# Mutating an antibody against prolyl aminopeptidase

The starting design is an antibody Fv, a pair of heavy and light variable domains, set against a loop-rich surface of a prolyl aminopeptidase from Actinomycetes. All structures and binding outcomes here are computed estimates, and none has been measured.

Target sequence, possibly one domain of the enzyme: MQTDSGWVDVPHARIYWEATGNPDGFPVLYLHGGPGSSLGQGGYRKRHDPRRFLTVGLDQRGCGRSTPAAYEDLDHLHDNTTQTLVQDIEAVRKHLGIEQCIVTGAS

Starting design: VH: EVQLQQSGTVLARPGTSVKMSCKASGYKYTNNRIHWVKQRPGQGLEWIGSININNGRANYKQKFKGKAKLTAVTSASTAYMEVNSLTNEDSAVYYCTRLDVEELKAYWGQGTLVTVSA VL: DIQMTQTTSSLSASLGDRVTIGCRASQDIDDYLNWYQQKPDGAVRLLIYYADSLGSGVPSRFSGSGSGTHFSLTISNLEQEDIGTYFCHQLYTYSRTFGSGTKLEIK

Numbering is sequential along each chain and follows no antibody scheme. Residues labelled heavy or light belong to the binder.

Target D24 is surrounded by both chains: it hydrogen-bonds to heavy H35, forms a salt bridge with light R96, and lies against heavy N31, L99 and V101. Target R51 pairs with light D31 and touches light Y32 and Y50. In CDR-H2, heavy N52, N54 and N55 hydrogen-bond to the target backbone from H95 to G97, while heavy R57 pairs with target D4.

## Heavy R57L and light Y32W

Relative to the starting design, heavy R57L with light Y32W makes the predicted interaction neither stronger nor weaker. The larger ring at light 32 keeps target M1 and R51 and reaches G21, N22 and P50, but heavy L57 gives up the salt bridge to target D4. Gain and loss may cancel. The start remains the running best.

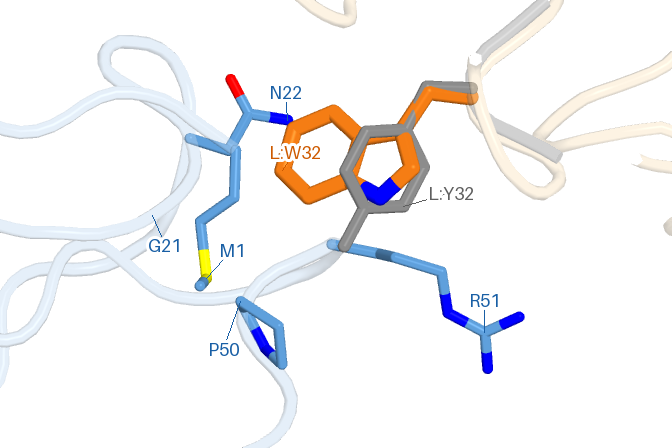
Light Y32W beside target M1, G21, N22, P50 and R51, with the old side chain gray, the new one orange and the target blue. Throughout, dashed lines are the polar contacts of just the one model drawn; some don't hold up in repeat predictions, and the text doesn't count them.

## Heavy L99N/E102L and light Y32W

Carrying heavy L99N/E102L and light Y32W, the binder is expected to attach more firmly. The tryptophan spreads across the same patch as before. In CDR-H3, heavy N99 adds a hydrogen bond to target D24 that leucine cannot offer, and heavy L102 rests on target F26, which the glutamate only grazed. Any of these could contribute, and all enter the new running best.

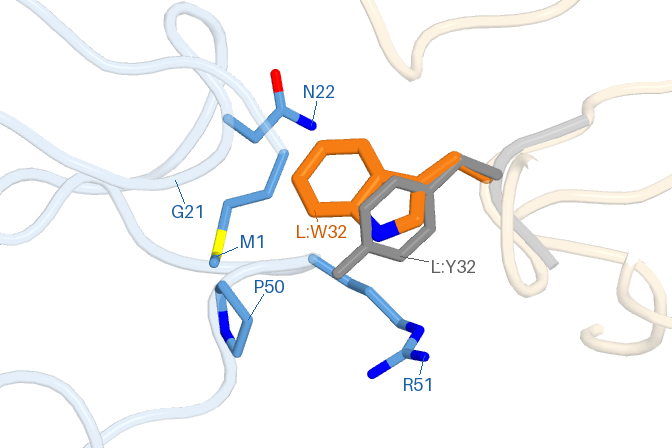
Light Y32W with target M1, G21, N22, P50 and R51.

## Heavy V101P and light T93N

Against the running best, heavy V101P with light T93N is predicted to give a better binder. Proline stays on target D24 and G25 but leaves R52, while light 93 loses a backbone hydrogen bond to target Q2. Although heavy T30 now meets target F26, the contacts do not readily explain the gain; proline may steady CDR-H3. Both mutations are kept.

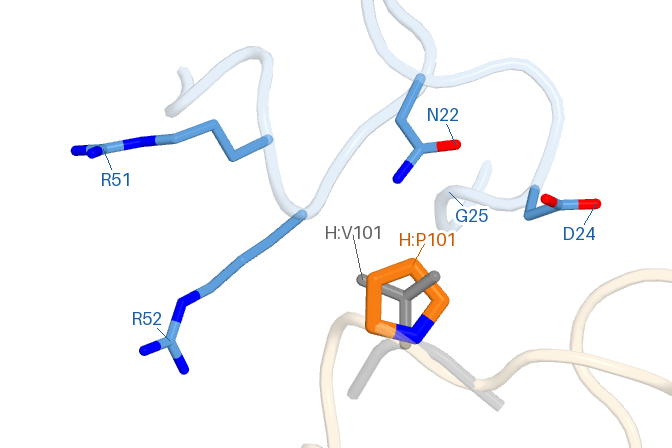
Heavy V101P with target N22, D24, G25, R51 and R52.

## Heavy Y29F/N55R

In the model, heavy Y29F/N55R seems to disfavor complex formation relative to the running best. Heavy R55 gains a salt bridge to target D4 but surrenders hydrogen bonds to the target's H95 and L96 backbone. Heavy N52 also lets go of target L96, and heavy F29 loses the tyrosine's contact with target E99. The mutant is dropped.

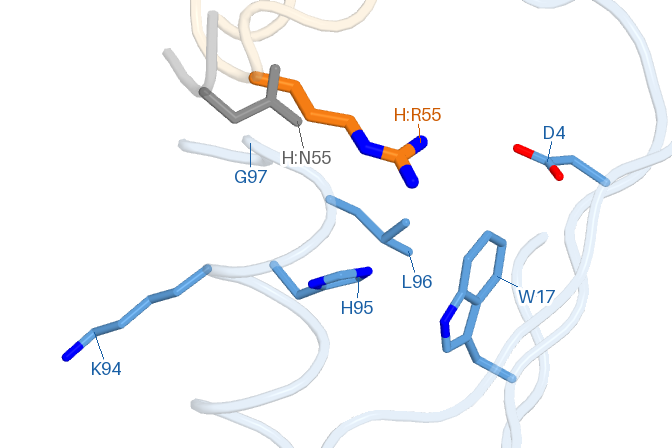
Heavy N55R with target D4, W17, K94, H95, L96 and G97.

## Heavy P101V and light W32Y

Relative to the running best, the reversions heavy P101V and light W32Y weaken the predicted interaction. Valine regains target R52, but the smaller ring at light 32 misses target N22 and P50, and light Y50 loses its hydrogen bonds. The effects cannot be separated, and proline and tryptophan both stay.

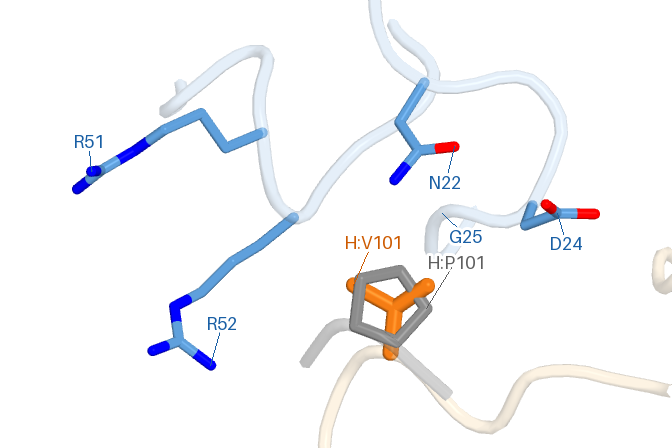
Heavy P101V with target N22, D24, G25, R51 and R52.

## Heavy H35K/L102W

Carrying heavy H35K/L102W, the binder is expected to attach far less firmly. Heavy K35 forms a salt bridge with target D24 as light R96 loses its own, so one ion pair merely replaces another. Heavy W102 trades target F26 for R52, perhaps because it is too bulky for leucine's place. Neither is kept.

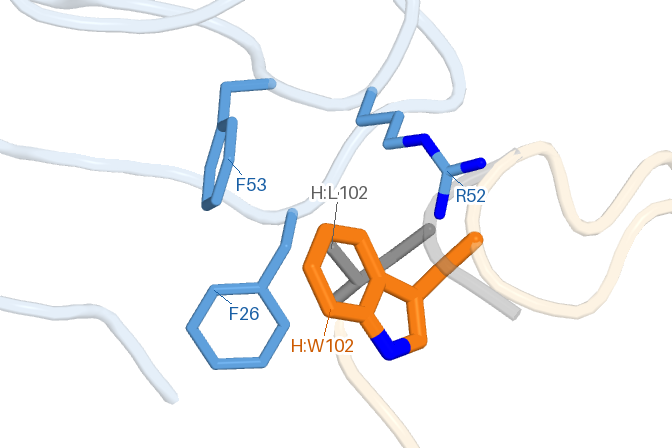
Heavy L102W with target F26, R52 and F53.

## Heavy R33F/R57T

Against the running best, heavy R33F/R57T is predicted to leave a poorer binder. Phenylalanine touches target P23 as arginine did, finding no new partner. The short heavy T57 loses the hydrogen bond to target H95, and heavy N55 releases the backbone of target L96, suggesting a looser CDR-H2. The running best stands.

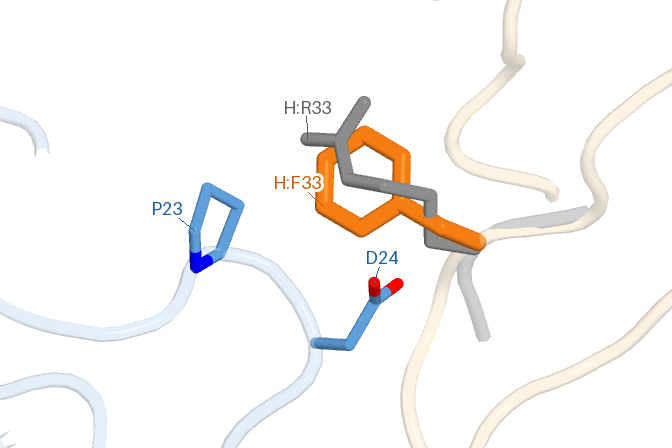
Heavy R33F with target P23 and D24.

## Heavy N99D and light D31F

Heavy N99D with light D31F seems, by computation, to disfavor complex formation relative to the running best. Heavy D99 replaces a hydrogen-bond donor with a negative charge beside the negative target D24. Light F31 touches target R51 but cannot maintain the salt bridge. Both plausibly worsen the charge match, and both are discarded.

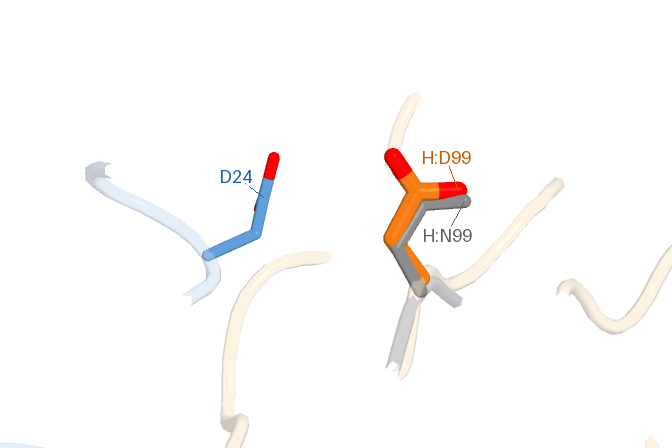
Heavy N99D with target D24.

## Heavy N55T/R57T and light Y94F

Relative to the running best, heavy N55T/R57T with light Y94F makes the modelled interaction weaker. The threonines lose the hydrogen bonds their predecessors made to target H95 and L96, probably for lack of reach. Without its hydroxyl, light 94 no longer rests on target Q2. None is carried forward.

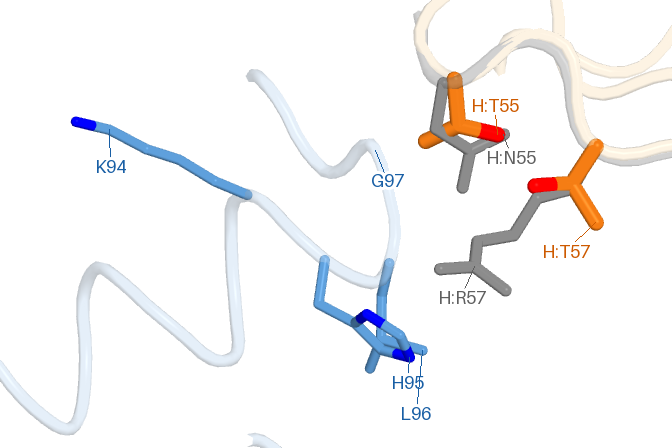
Heavy N55T/R57T with target K94, H95, L96 and G97.

## Light R96Y

Carrying light R96Y, the binder is predicted to attach more firmly. This CDR-L3 position exchanges a salt bridge with target D24 for a hydrogen bond to target Q2. Because heavy H35 and N99 already give that aspartate polar partners, the arginine may be dispensable. The mutation is tested alone, so it earns the credit, and this mutant becomes the running best.

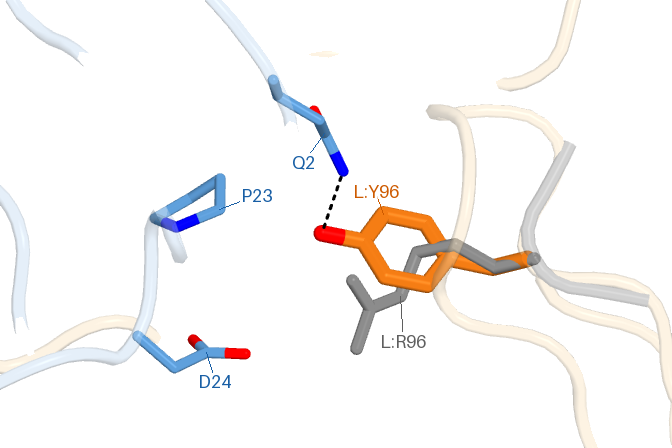
Light R96Y with target Q2, P23 and D24.

## Heavy L104F and light Y50R/Y96D

Against the running best, heavy L104F with light Y50R/Y96D is predicted to leave a far poorer binder. Light R50 loses the hydrogen bonds to target N22 and R51 and brings positive charge near target R51 and R52, where repulsion is likely. Light D96 loses target Q2, while heavy F104 retains leucine's contact with target R52. The mutant is set aside.

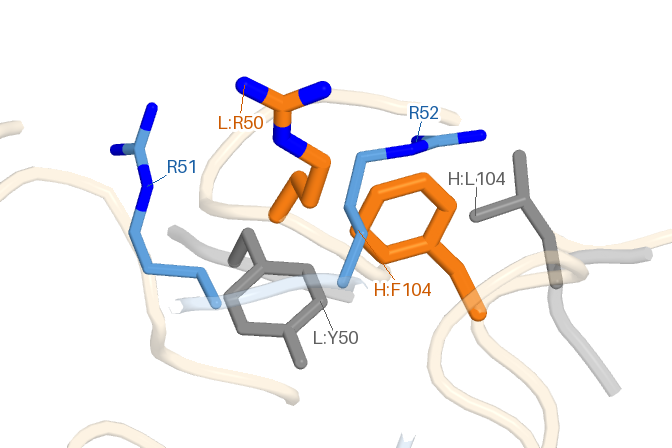
Light Y50R and heavy L104F with target R51 and R52, the old binder laid onto the new pose.

## Heavy N54H and light Y96W

Relative to the running best, heavy N54H with light Y96W seems to disfavor the modelled complex. Heavy H54 still lies on target G97 but no longer hydrogen-bonds to its backbone, and light W96 loses the bond to target Q2. New backbone hydrogen bonds involving heavy N32 and light Y92 apparently do not compensate. Neither mutation is kept.

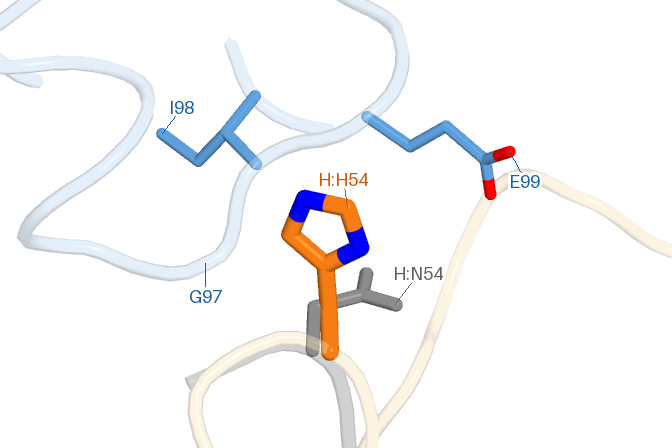
Heavy N54H with target G97, I98 and E99.

## Heavy N52L/L102D

Heavy N52L/L102D makes the computed interaction weaker than that of the running best. The side chain of heavy L52 cannot hydrogen-bond to the backbone of target L96 and G97. Heavy D102 gains a salt bridge to target R52 but abandons the nonpolar target F26 and F53. The ion pair appears not to repay these losses, and the running best stands.

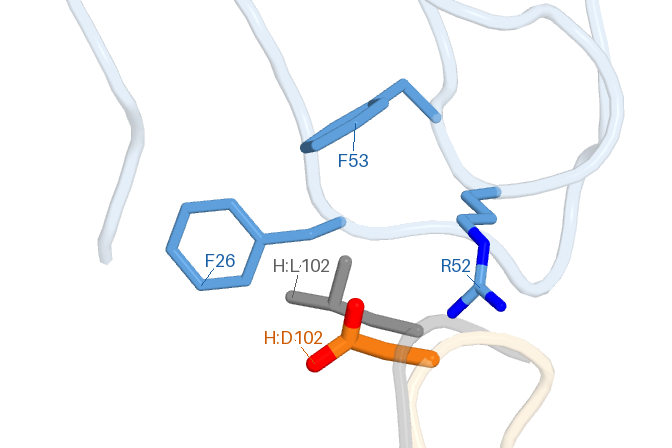
Heavy L102D with target F26, R52 and F53.

## Heavy N99S and light Y96F

Carrying heavy N99S and light Y96F, the binder is expected to attach far less firmly. Serine still hydrogen-bonds to target D24 but loses asparagine's close packing. Phenylalanine lacks the hydroxyl and loses the bond to target Q2. These small changes suggest that fit and polar groups matter here, though their shares are unknown. Both are dropped.

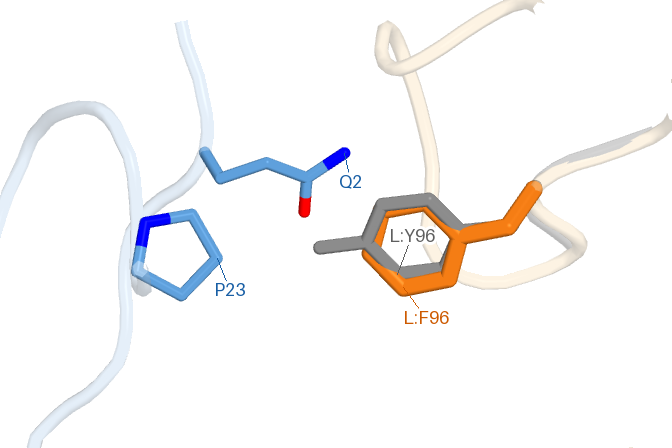
Light Y96F with target Q2 and P23.

## Heavy R33Y/L104I and light Y96H

Against the running best, heavy R33Y/L104I with light Y96H is predicted to give a much poorer binder. Heavy 33 still only brushes target P23 and D24, and heavy 104 stays on target R52. The clearer changes are in the light chain: H96 loses target Q2, and light Y49 takes over Y50's hydrogen bonds. This only partly explains so large a drop. The mutant is discarded.

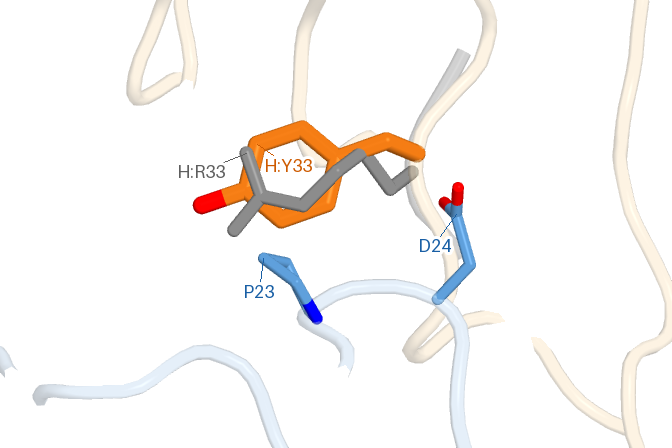
Heavy R33Y with target P23 and D24.

## Heavy N52L and light L91F/N93T

In the model, heavy N52L with light L91F/N93T seems to strongly disfavor complex formation relative to the running best. Heavy L52 again forfeits bonds to the target backbone. Light 91 and 93 make little contact before or after, yet light Y50 and Y96 lose their hydrogen bonds to target N22 and Q2, perhaps because the loops shift. None is kept.

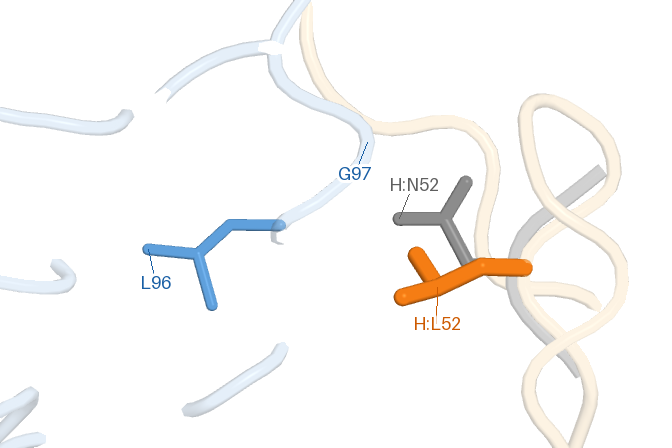
Heavy N52L with target L96 and G97.

## Heavy L102I

Relative to the running best, heavy L102I leaves the predicted interaction about as strong. Isoleucine preserves the packing against target F26 and F53 and the backbone hydrogen bond to target R52, and also leans on that arginine. Either branched nonpolar side chain seems to fit, and leucine stays.

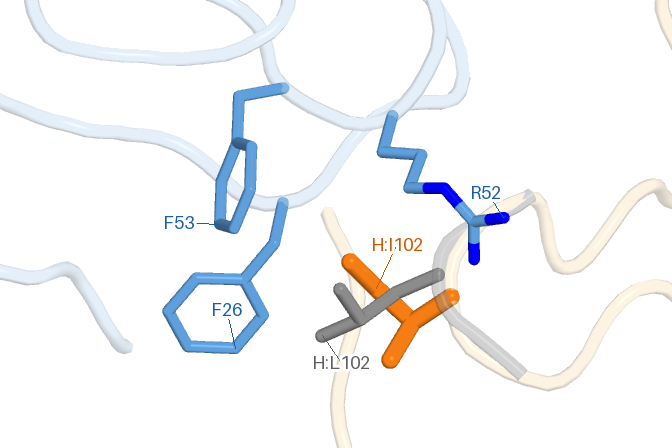
Heavy L102I with target F26, R52 and F53.

## Heavy R33H/P101N and light Y50Q

Carrying heavy R33H/P101N and light Y50Q, the binder is predicted to attach far less firmly. Heavy N101 hydrogen-bonds to target D24 and R52 but loses proline's packing, and heavy N99 and L102 each lose a contact too. Light Q50 touches target R51 without tyrosine's hydrogen bonds, while heavy H33 remains marginal. The new bonds apparently fail to offset the poorer fit, and the mutant is dropped.

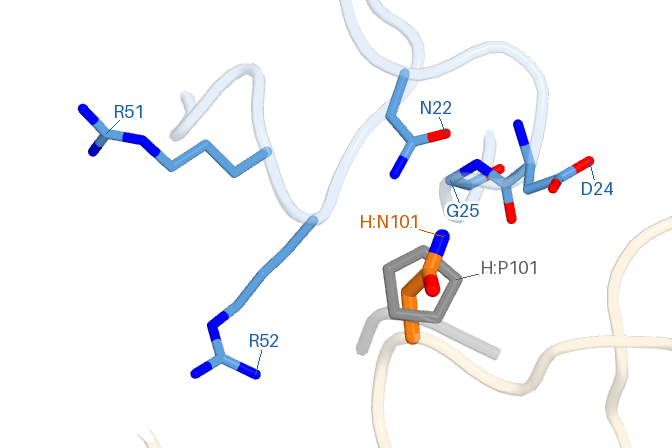
Heavy P101N with target N22, D24, G25, R51 and R52.

## The final design

The overall best carries heavy L99N/V101P/E102L and light Y32W/T93N/R96Y. It is predicted to bind far better than the start, with moderate confidence in the modelled interface.

Final design: VH: EVQLQQSGTVLARPGTSVKMSCKASGYKYTNNRIHWVKQRPGQGLEWIGSININNGRANYKQKFKGKAKLTAVTSASTAYMEVNSLTNEDSAVYYCTRNDPLELKAYWGQGTLVTVSA VL: DIQMTQTTSSLSASLGDRVTIGCRASQDIDDWLNWYQQKPDGAVRLLIYYADSLGSGVPSRFSGSGSGTHFSLTISNLEQEDIGTYFCHQLYNYSYTFGSGTKLEIK

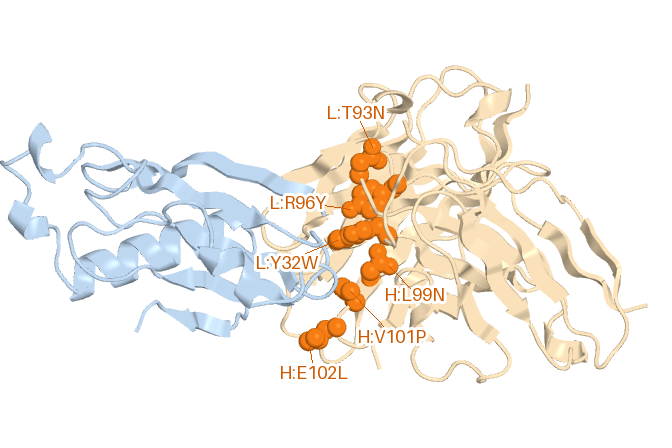
The final complex, with the target pale blue, the binder pale orange and side chains that differ from the start as orange spheres.

## What this target wants from a binder

Most mutations come in groups, so most preferences are inferred. Around target D24, the predictions favor close-fitting hydrogen-bond partners, heavy H35 and N99, with heavy P101 packed alongside. Target F26 and F53 suit a medium nonpolar side chain at heavy 102, either leucine or isoleucine. The target backbone from H95 to G97 suits asparagines at heavy 52, 54 and 55, with heavy R57 reaching toward target D4 or H95.

On the light chain, the predictions favor an acid at 31, tryptophan at 32 and tyrosine at 50, gathered around target R51. The best-isolated preference is tyrosine at light 96, hydrogen-bonded to target Q2; none of the replacements for that tyrosine keeps the bond.

The predictions argue against negative charge beside target D24, positive charge beside target R51 and R52, and giving up backbone hydrogen bonds or nonpolar packing to gain a salt bridge.